# Reading an antibody interface on ribosomal protein uL18

The target is the large ribosomal subunit protein uL18 from Bacteria, and the binder is an antibody Fv with two chains, VH and VL, each numbered sequentially. Every structure and every effect on binding described here is a computed prediction, not a laboratory measurement.

Target sequence: MADKNIEKNKRARRRRRRVRGSVFGTAECPRLTVAKSLKNIFAQIVDDEKMVTLTAAASNSQNVKSELKKGMTKTEVALKVGEIIAQIAKSSGVNRVVFDRNKHRYHGRIKAVADGARKGGLEF

Starting design: VH: EVQLQQSGAELVRPGALVKLSCKASGFSITSVPIHWVKQRPEQGLEWIGWIDVKTGKTIYDPRFRGKASITADTSSNTAYLQLSSLTSEDAAVYYCATLIRRGGTLTDYWGQGTTLTVSA VL: DIQMTQSPSSLFASLGGKVTITCKASQDINNFLAWFQHKPGKGPRLLIHYASFLQPGIPSRFSGSGSGRDYSFSISNLEPEDIATYYCLQLFSSWTFGGGTKLEIK

In silico complex, binder last:
Amino acid sequence: MADKNIEKNKRARRRRRRVRGSVFGTAECPRLTVAKSLKNIFAQIVDDEKMVTLTAAASNSQNVKSELKKGMTKTEVALKVGEIIAQIAKSSGVNRVVFDRNKHRYHGRIKAVADGARKGGLEF
Amino acid sequence: EVQLQQSGAELVRPGALVKLSCKASGFSITSVPIHWVKQRPEQGLEWIGWIDVKTGKTIYDPRFRGKASITADTSSNTAYLQLSSLTSEDAAVYYCATLIRRGGTLTDYWGQGTTLTVSA
Amino acid sequence: DIQMTQSPSSLFASLGGKVTITCKASQDINNFLAWFQHKPGKGPRLLIHYASFLQPGIPSRFSGSGSGRDYSFSISNLEPEDIATYYCLQLFSSWTFGGGTKLEIK
């Protein structure tokens, strides 16, 4: 009898892990995740418990574009995206995150988003 | 326990300058932004701006640029709101406030409010 | 520079009744909307955050809903303690309060 309940719980835990690799965001400490394309970089902060995106910023969104200057490198743009998403997050009471590099190496534009988010006041 | 303790009521003359204080206890003002809010019965609640002490950044509602200056002193764990060139429109109750997430719950903390009277 | 339009500016209602207050944002605010109660002589009090998440200790007769730009707040089974001014607040980018709704009970 106890073996059936234990095995059911094990299967449930394995399913949750497969859905989310190694990084999981909570309401108190949500997940800051980054995606990039050839031209753009996108960051979002996600509560994985409620399955909601709390905030997002992208290099091609109007609120980010208004903060950009001509001649900025893709890495400089990524830094600004990080700063902006941190400001938006803190406005809504998010001060701590767990960083999710989304299978990318921690360098280049991915690192720049993280550096910008720390400069913008997020802790991780 | 988190608390925001504001300075006492102020009575000032038109054209003067006043500096209101908001002392935090139970948390560091470097860990969360501090907001300032103006309250008048006929105009309701108006956000003045905020300071992110960790980064040193301040942001103001456009209606308060040139009127308000928000600063902080980390050694005393205190935020300040300075109002300049006072008029009768500045007579109000002023609140400091913050939002803190704990255990998945967002909690608002407000100072008790500071009444500003501008005597003409 | 997000604007919030709250309606109506005042309400009269009967005990036990239901009222609904709306807020419209000038842009999509991704459910970063809160509802506050403000009573004379007291500071504001958070009732609902993220459009629909009821704060601990707030009665279930308070509710919020909406998405995008359009949000609603309702109080059912009105009680005398509900006499207050209610505000929406967008907290997606900085803060912007709605104009407020003064609730009176006849």

## 1. VH Asp52, VL Leu91 and VL Ser94

Suppose asparagine in place of VH Asp52, glutamine in place of VL Leu91 and arginine in place of VL Ser94 were introduced into the starting design. What would happen to its binding? Asp52, in CDR-H2, forms a salt bridge with the target's Lys90. In CDR-L3, Leu91 and Ser94 each make a backbone hydrogen bond to the target's Ser91, and Leu91 also packs against Ser92.

It would probably weaken, by a large margin, so the starting design remains the working design. The model gives no reliable placement for the new side chains. Asparagine has no charge to offer Lys90, which may be part of the reason, but the three edits can't be separated.

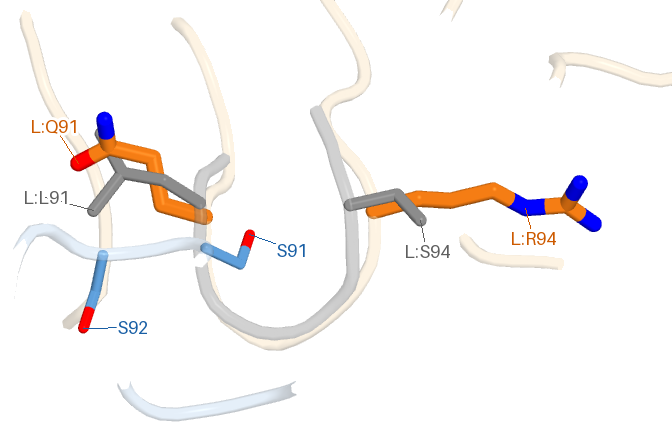
Glutamine in place of VL Leu91 and arginine in place of VL Ser94, laid onto the earlier design's pose near target Ser91 and Ser92, with old side chains gray, new ones orange and target residues blue. These views use one predicted model apiece and draw its polar contacts as dashes; some don't hold up in repeat predictions, and the text doesn't count them.

## 2. VH Thr55, VH Ile59 and VH Arg101

Assess whether glycine in place of VH Thr55, arginine in place of VH Ile59 and lysine in place of VH Arg101 damage binding to the target. In CDR-H2, Thr55 lies near the target's Lys119, Gly120 and Gly121, and Ile59 near Gln87, both with only slight contact. Arg101, in CDR-H3, does more: its side chain hydrogen-bonds to the backbone of the target's Ser92 and Gly93, and it packs against Gly93 and Val94.

They do; predicted binding suffers, and the working design is unchanged. The new contacts can't be read with confidence. Lysine keeps the positive charge of Arg101, so loss of charge there is not the explanation, and the contacts don't show which edit matters.

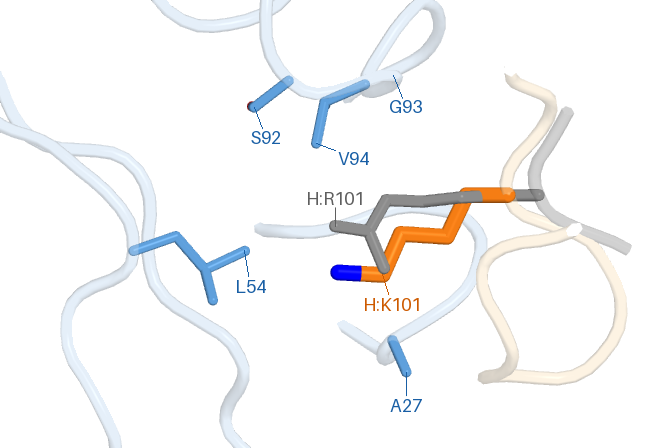
Lysine in place of VH Arg101, with target Ala27, Leu54, Ser92, Gly93 and Val94.

## 3. VH Pro33 and VH Arg101

For a short answer, if you would be so kind: what is the expected effect on binding of leucine in place of VH Pro33 together with tyrosine in place of VH Arg101? Pro33, in CDR-H1, packs against the target's Lys90. Arg101 holds the backbone of Ser92 and Gly93, as before.

The pair is expected to diminish binding, and the working design stays put. Neither new residue has a trustworthy position, so the contacts don't say whether the leucine, the tyrosine or the combination is at fault.

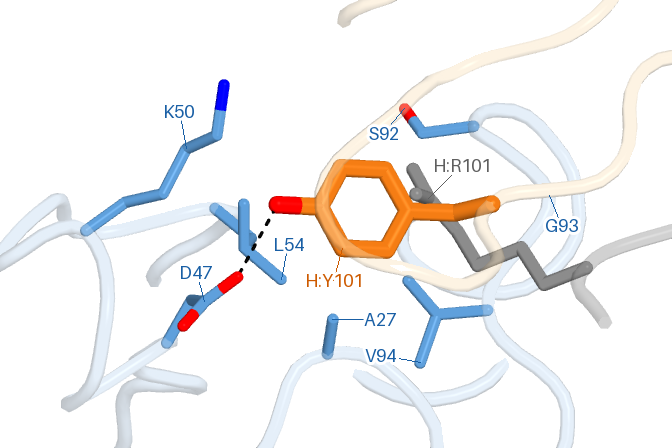
Tyrosine in place of VH Arg101, with target Ala27, Asp47, Lys50, Leu54, Ser92, Gly93 and Val94.

## 4. VH Arg102 and VH Gly103

Suppose glycine in place of VH Arg102 and serine in place of VH Gly103 were present. Would this binder become a poorer binder of the target? Both sit in CDR-H3 near the target's Glu28. Arg102 only grazes it, while Gly103 gives it a backbone hydrogen bond.

No, it is predicted to be about as good as before, and the edits are not carried forward. Glycine and serine both stay near Glu28 with slight contact, and the hydrogen bond is gone. That bond probably contributes little.

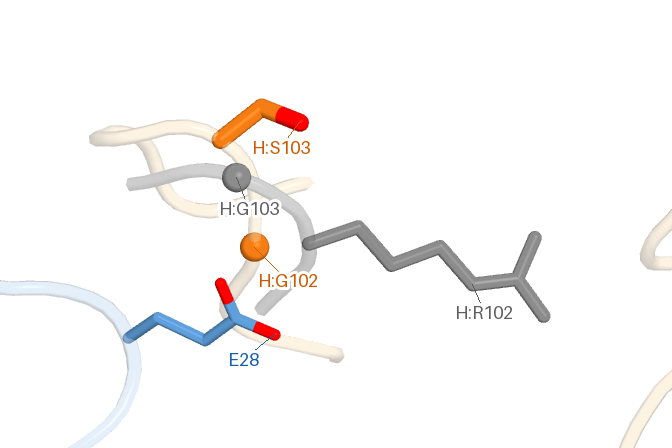
Glycine in place of VH Arg102 and serine in place of VH Gly103, with target Glu28.

## 5. VH Asp52 and VL Leu91

I'm planning to introduce tyrosine in place of VH Asp52 and glutamate in place of VL Leu91. What happens to binding? Asp52 still pairs with the target's Lys90, and Leu91 still bonds through its backbone to Ser91 and packs against Ser92.

Binding is predicted to decrease sharply, and the working design stands. No dependable contacts are modelled for either replacement. Tyrosine can't supply the negative charge that faces Lys90, and glutamate puts a charge where a greasy side chain was; either could plausibly hurt.

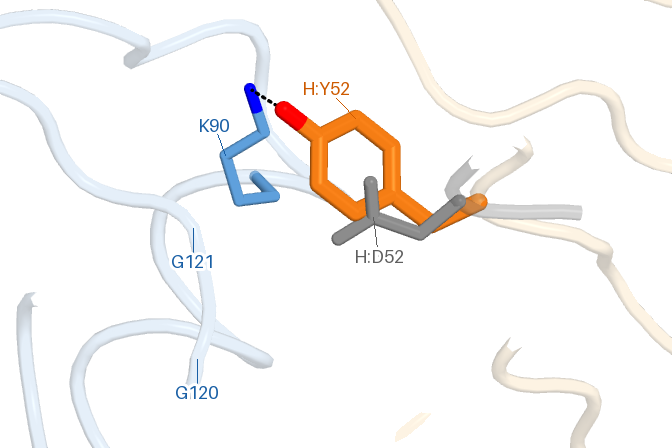
Tyrosine in place of VH Asp52, with target Lys90, Gly120 and Gly121.

## 6. VH Arg101, VL Phe32 and VL Phe53

Should tyrosine in place of VH Arg101, leucine in place of VL Phe32 and arginine in place of VL Phe53 go into the affinity-maturation round? Arg101 has the contacts already described. Phe32, in CDR-L1, packs against the target's Leu54, Thr55 and Ser92; Phe53, in CDR-L2, packs against Lys50.

Yes; together they seem to boost predicted binding by a large margin, and this variant becomes the working design. Tyr101 now packs against the target's Ala27, Asp47, Leu54 and Val94, hydrogen-bonds to Asp47, and pairs backbone to backbone with Gly93. Arg53 packs against Val52, Leu32 makes only light contact, and VH Val32 gains packing on Asn95. Two contacts disappear: VH Lys54's salt bridge with Glu123 and VL Tyr50's packing on Val52. Tyrosine's ring and hydroxyl suit a patch that is both greasy and polar, a likely contributor. Yet the same tyrosine came with a poorer result beside Leu33, so its partners matter.

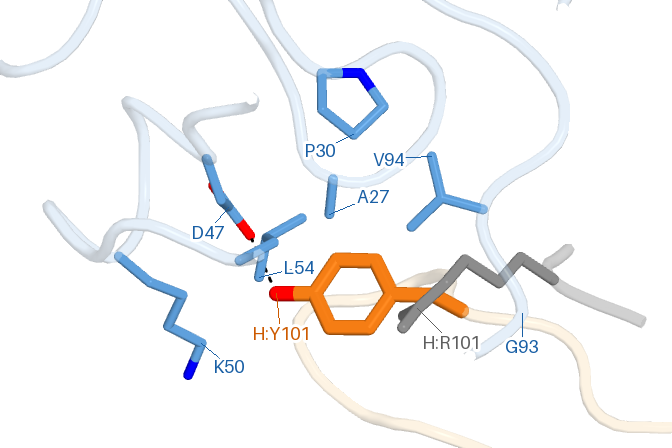
Tyrosine in place of VH Arg101, with target Ala27, Pro30, Asp47, Lys50, Leu54, Gly93 and Val94.

## 7. VH Asp52, VH Tyr101 and VL Phe92

Suppose glutamate in place of VH Asp52, serine in place of VH Tyr101 and valine in place of VL Phe92 were introduced into the working design. What would happen to its binding? Asp52 pairs with and packs against the target's Lys90, Tyr101 has its new set of contacts, and Phe92, in CDR-L3, packs against Asn63 and Ile88.

It would likely weaken a great deal, so the working design is kept. The new contacts are too uncertain to describe. Serine and valine are both much smaller than the rings they replace, so lost packing is a reasonable guess. Glutamate keeps the charge of Asp52, and its own effect is hidden.

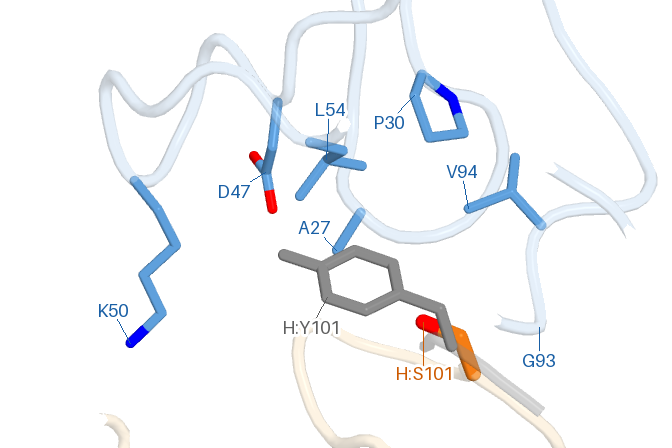
Serine in place of VH Tyr101, laid onto the earlier design's pose, with target Ala27, Pro30, Asp47, Lys50, Leu54, Gly93 and Val94.

## 8. VH Lys54, VH Gly104 and VL Phe92

Assess whether alanine in place of VH Lys54, tryptophan in place of VH Gly104 and leucine in place of VL Phe92 damage binding to the target. Lys54, in CDR-H2, packs against the target's Gly121 and Glu123. Gly104, in CDR-H3, lies close to Ala27, Asp47 and Lys50 with little contact. Phe92 packs against Asn63 and Ile88.

They do; predicted binding suffers badly, and the working design is retained. The model is unsure where the new residues go. Tryptophan is far bulkier than glycine and may not fit, though the other two edits could share the blame.

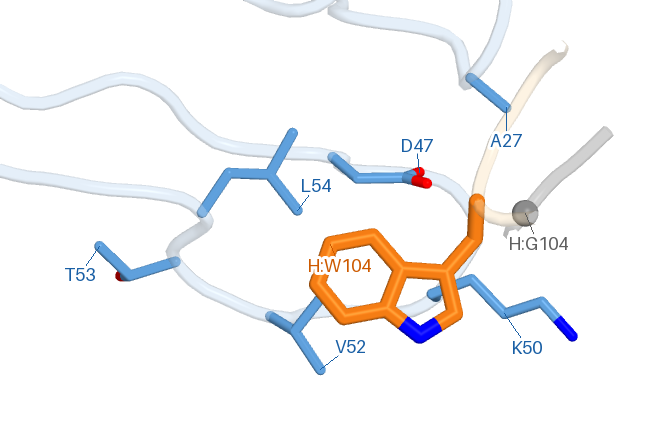
Tryptophan in place of VH Gly104, laid onto the earlier design's pose, with target Ala27, Asp47, Lys50, Val52, Thr53 and Leu54.

## 9. VH Leu99 and VL Leu91

A brief answer would help my report: what is the expected effect on binding of alanine in place of VH Leu99 and glycine in place of VL Leu91? Leu99, in CDR-H3, has slight contact with the target's Ser91 and Gly93. Leu91 has its backbone bond to Ser91 and its packing on Ser92.

The two are expected to diminish binding strongly, and the working design doesn't change. No firm contacts can be assigned afterward. Both edits trim away greasy bulk, which probably costs packing, but their shares are unknown.

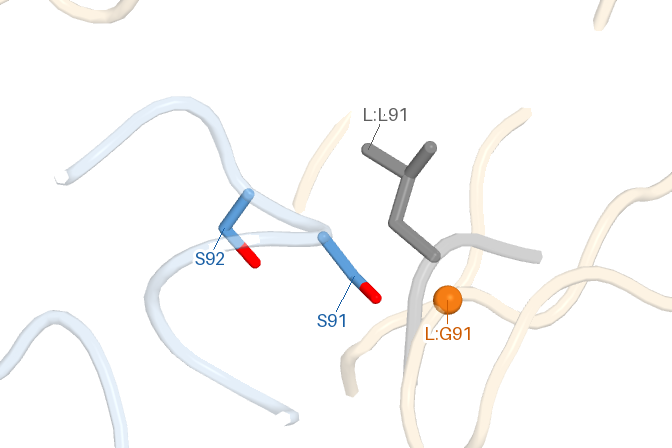
Glycine in place of VL Leu91, with target Ser91 and Ser92.

## 10. VH Thr55 and VL Ser52

Suppose isoleucine in place of VH Thr55 and asparagine in place of VL Ser52 were present. Would this binder become a poorer binder of the target? Thr55 makes slight contact with the target's Lys119, Gly120 and Gly121. Ser52, in CDR-L2, has no steady contact with the target.

No, a better one, by prediction, and this variant becomes the working design. Ile55 now packs against Gly120. Asn52 still has no steady contact, but its neighbor VL Arg53 gains a side-chain hydrogen bond to the backbone of the target's Thr53. Isoleucine's larger, greasier side chain likely helps, although the asparagine was not tested apart from it.

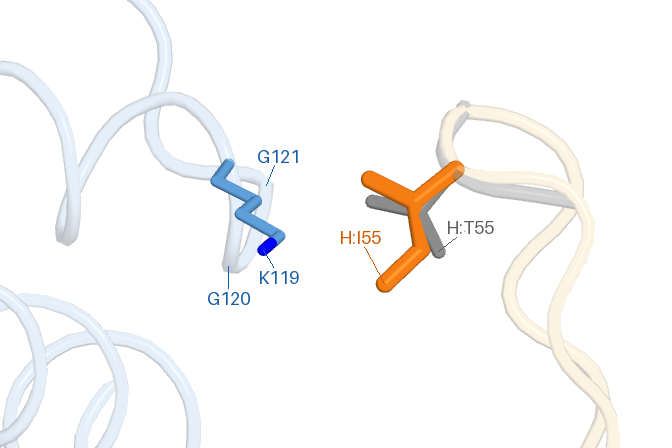
Isoleucine in place of VH Thr55, with target Lys119, Gly120 and Gly121.

## 11. VH Asp52 and VL Leu91

I'm planning to introduce asparagine in place of VH Asp52 and histidine in place of VL Leu91. What happens to binding? Asp52 provides the salt bridge with the target's Lys90; Leu91 provides the backbone bond to Ser91 and the packing on Ser92.

Binding is predicted to decrease by a wide margin, and the working design holds. Neither new side chain is placed with confidence. Losing the charge opposite Lys90 is again a plausible cause, with the more polar histidine a possible second.

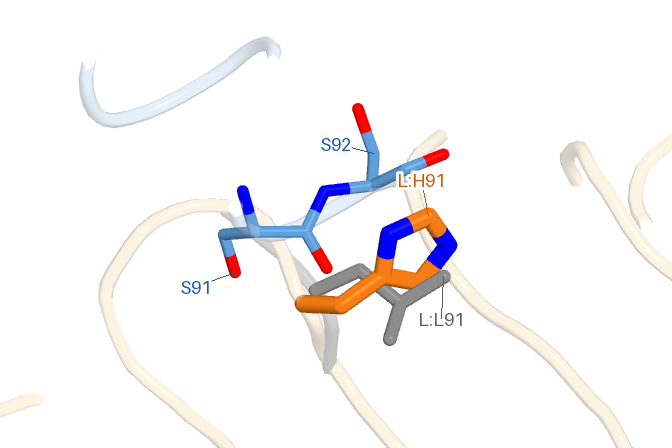
Histidine in place of VL Leu91, laid onto the earlier design's pose, with target Ser91 and Ser92.

## 12. VH Leu99, VL Tyr50 and VL Ser93

Should glutamine in place of VH Leu99, asparagine in place of VL Tyr50 and asparagine in place of VL Ser93 go into the affinity-maturation round? All three old residues touch the target lightly: Leu99 at Ser91 and Gly93, Tyr50 at Thr53 and Leu54, and Ser93 at Ser91.

No; they seem to undermine predicted binding severely, and the working design is unaltered. Gln99 and Asn93 keep the same light contacts, Asn50 has no steady one, and VL Arg53 loses its hydrogen bond to the backbone of Thr53. Asparagine is smaller than tyrosine and has no ring, which may matter, but these changes look modest beside so large a drop.

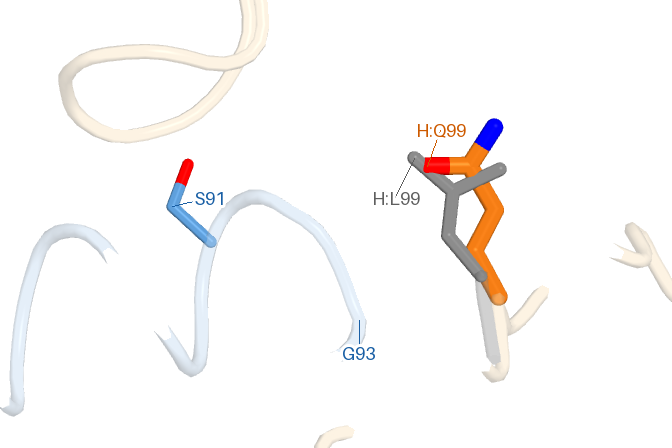
Glutamine in place of VH Leu99, with target Ser91 and Gly93.

## 13. VH Leu99, VL Leu91 and VL Phe92

Suppose lysine in place of VH Leu99, aspartate in place of VL Leu91 and isoleucine in place of VL Phe92 were introduced into the binder. What would happen to its binding? Leu99 lightly touches the target's Ser91 and Gly93, Leu91 bonds to Ser91 and packs on Ser92, and Phe92 packs against Asn63 and Ile88.

It would probably weaken greatly, and the working design carries on. Asp91 keeps the backbone bond to Ser91 but not the packing on Ser92. Ile92 gains a backbone bond to Ser91 but loses its packing on Asn63 and Ile88. Lys99 keeps its light contacts. Elsewhere, VH Lys54 regains its salt bridge with Glu123, VH Leu106 packs on Ser92, and VH Val32 moves from Asn95 to Gly93, while VH Ile55 and VL Arg53 lose their packing on Gly120 and Val52. The lost greasy packing likely outweighs the polar gains.

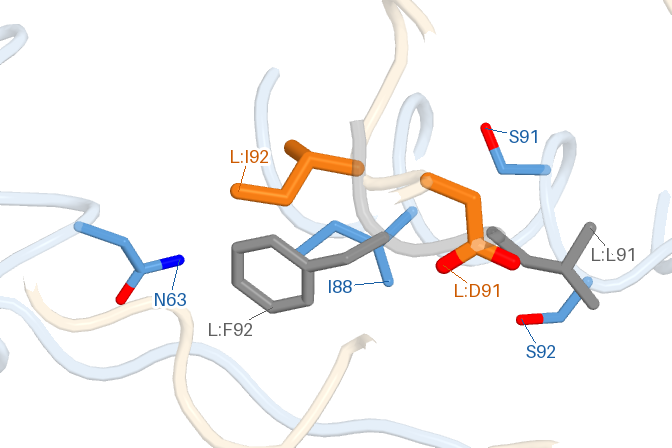
Aspartate in place of VL Leu91 and isoleucine in place of VL Phe92, with target Asn63, Ile88, Ser91 and Ser92.

## 14. VL Asn30 and VL Tyr50

Assess whether aspartate in place of VL Asn30 and aspartate in place of VL Tyr50 damage binding to the target. Asn30, in CDR-L1, has slight contact with the target's Thr55 and Ala56; Tyr50 has slight contact with Thr53 and Leu54.

They do; predicted binding suffers heavily, and the working design is kept. The new contacts can't be resolved. Two added negative charges beside largely uncharged neighbors are a likely burden, though neither is tested alone.

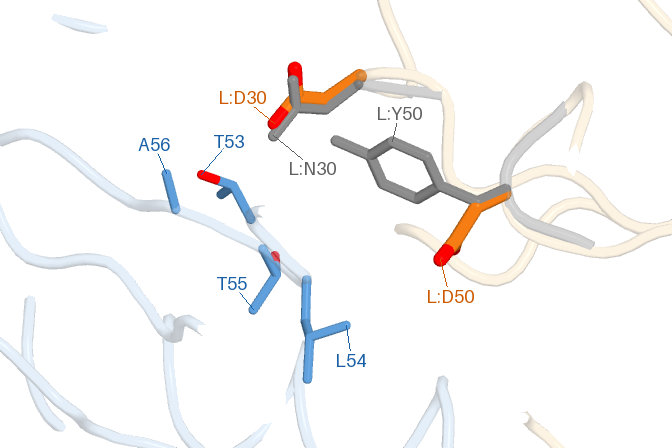
Aspartate in place of VL Asn30 and aspartate in place of VL Tyr50, laid onto the earlier design's pose, with target Thr53, Leu54, Thr55 and Ala56.

## The overall best design

The best design is the variant that added VH Ile55 and VL Asn52 to VH Tyr101, VL Leu32 and VL Arg53. It is predicted to bind far better than the start, with moderate confidence in its modelled interface.

Final design: VH: EVQLQQSGAELVRPGALVKLSCKASGFSITSVPIHWVKQRPEQGLEWIGWIDVKIGKTIYDPRFRGKASITADTSSNTAYLQLSSLTSEDAAVYYCATLIYRGGTLTDYWGQGTTLTVSA VL: DIQMTQSPSSLFASLGGKVTITCKASQDINNLLAWFQHKPGKGPRLLIHYANRLQPGIPSRFSGSGSGRDYSFSISNLEPEDIATYYCLQLFSSWTFGGGTKLEIK

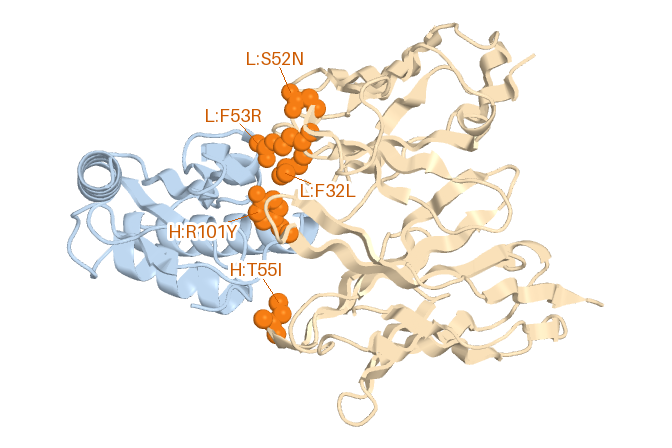
The whole final complex, with the target pale blue, the binder pale orange and the side chains that differ from the start shown as orange spheres.

## What this target wants from a binder

The predictions favor a negative charge facing the target's Lys90, supplied by VH Asp52. Asparagine, tyrosine and glutamate all accompany large losses there, always with other edits, so even glutamate is a doubtful substitute.

At VH 101, they favor tyrosine, which reaches Ala27, Asp47, Leu54 and Val94, provided its partners suit it. At VH 55, a greasy side chain such as isoleucine looks useful against Gly120. At VL 53, arginine looks useful beside Val52 and Thr53, though it was tried only in company.

In CDR-L3, keep leucine at VL 91 and the phenylalanine ring at VL 92. Every polar, charged or smaller replacement at 91, and every smaller greasy one at 92, falls in a variant predicted to be far worse. VH Leu99 and VL Tyr50 show the same pattern despite their light contacts, so both are best left alone. VH 102 and 103 appear tolerant of small residues.

What to avoid, then, is removing the charge opposite Lys90, putting polar or charged groups at VL 91, and shrinking the side chains that pack. Because most edits came in groups, these are leanings to test one at a time, not settled rules.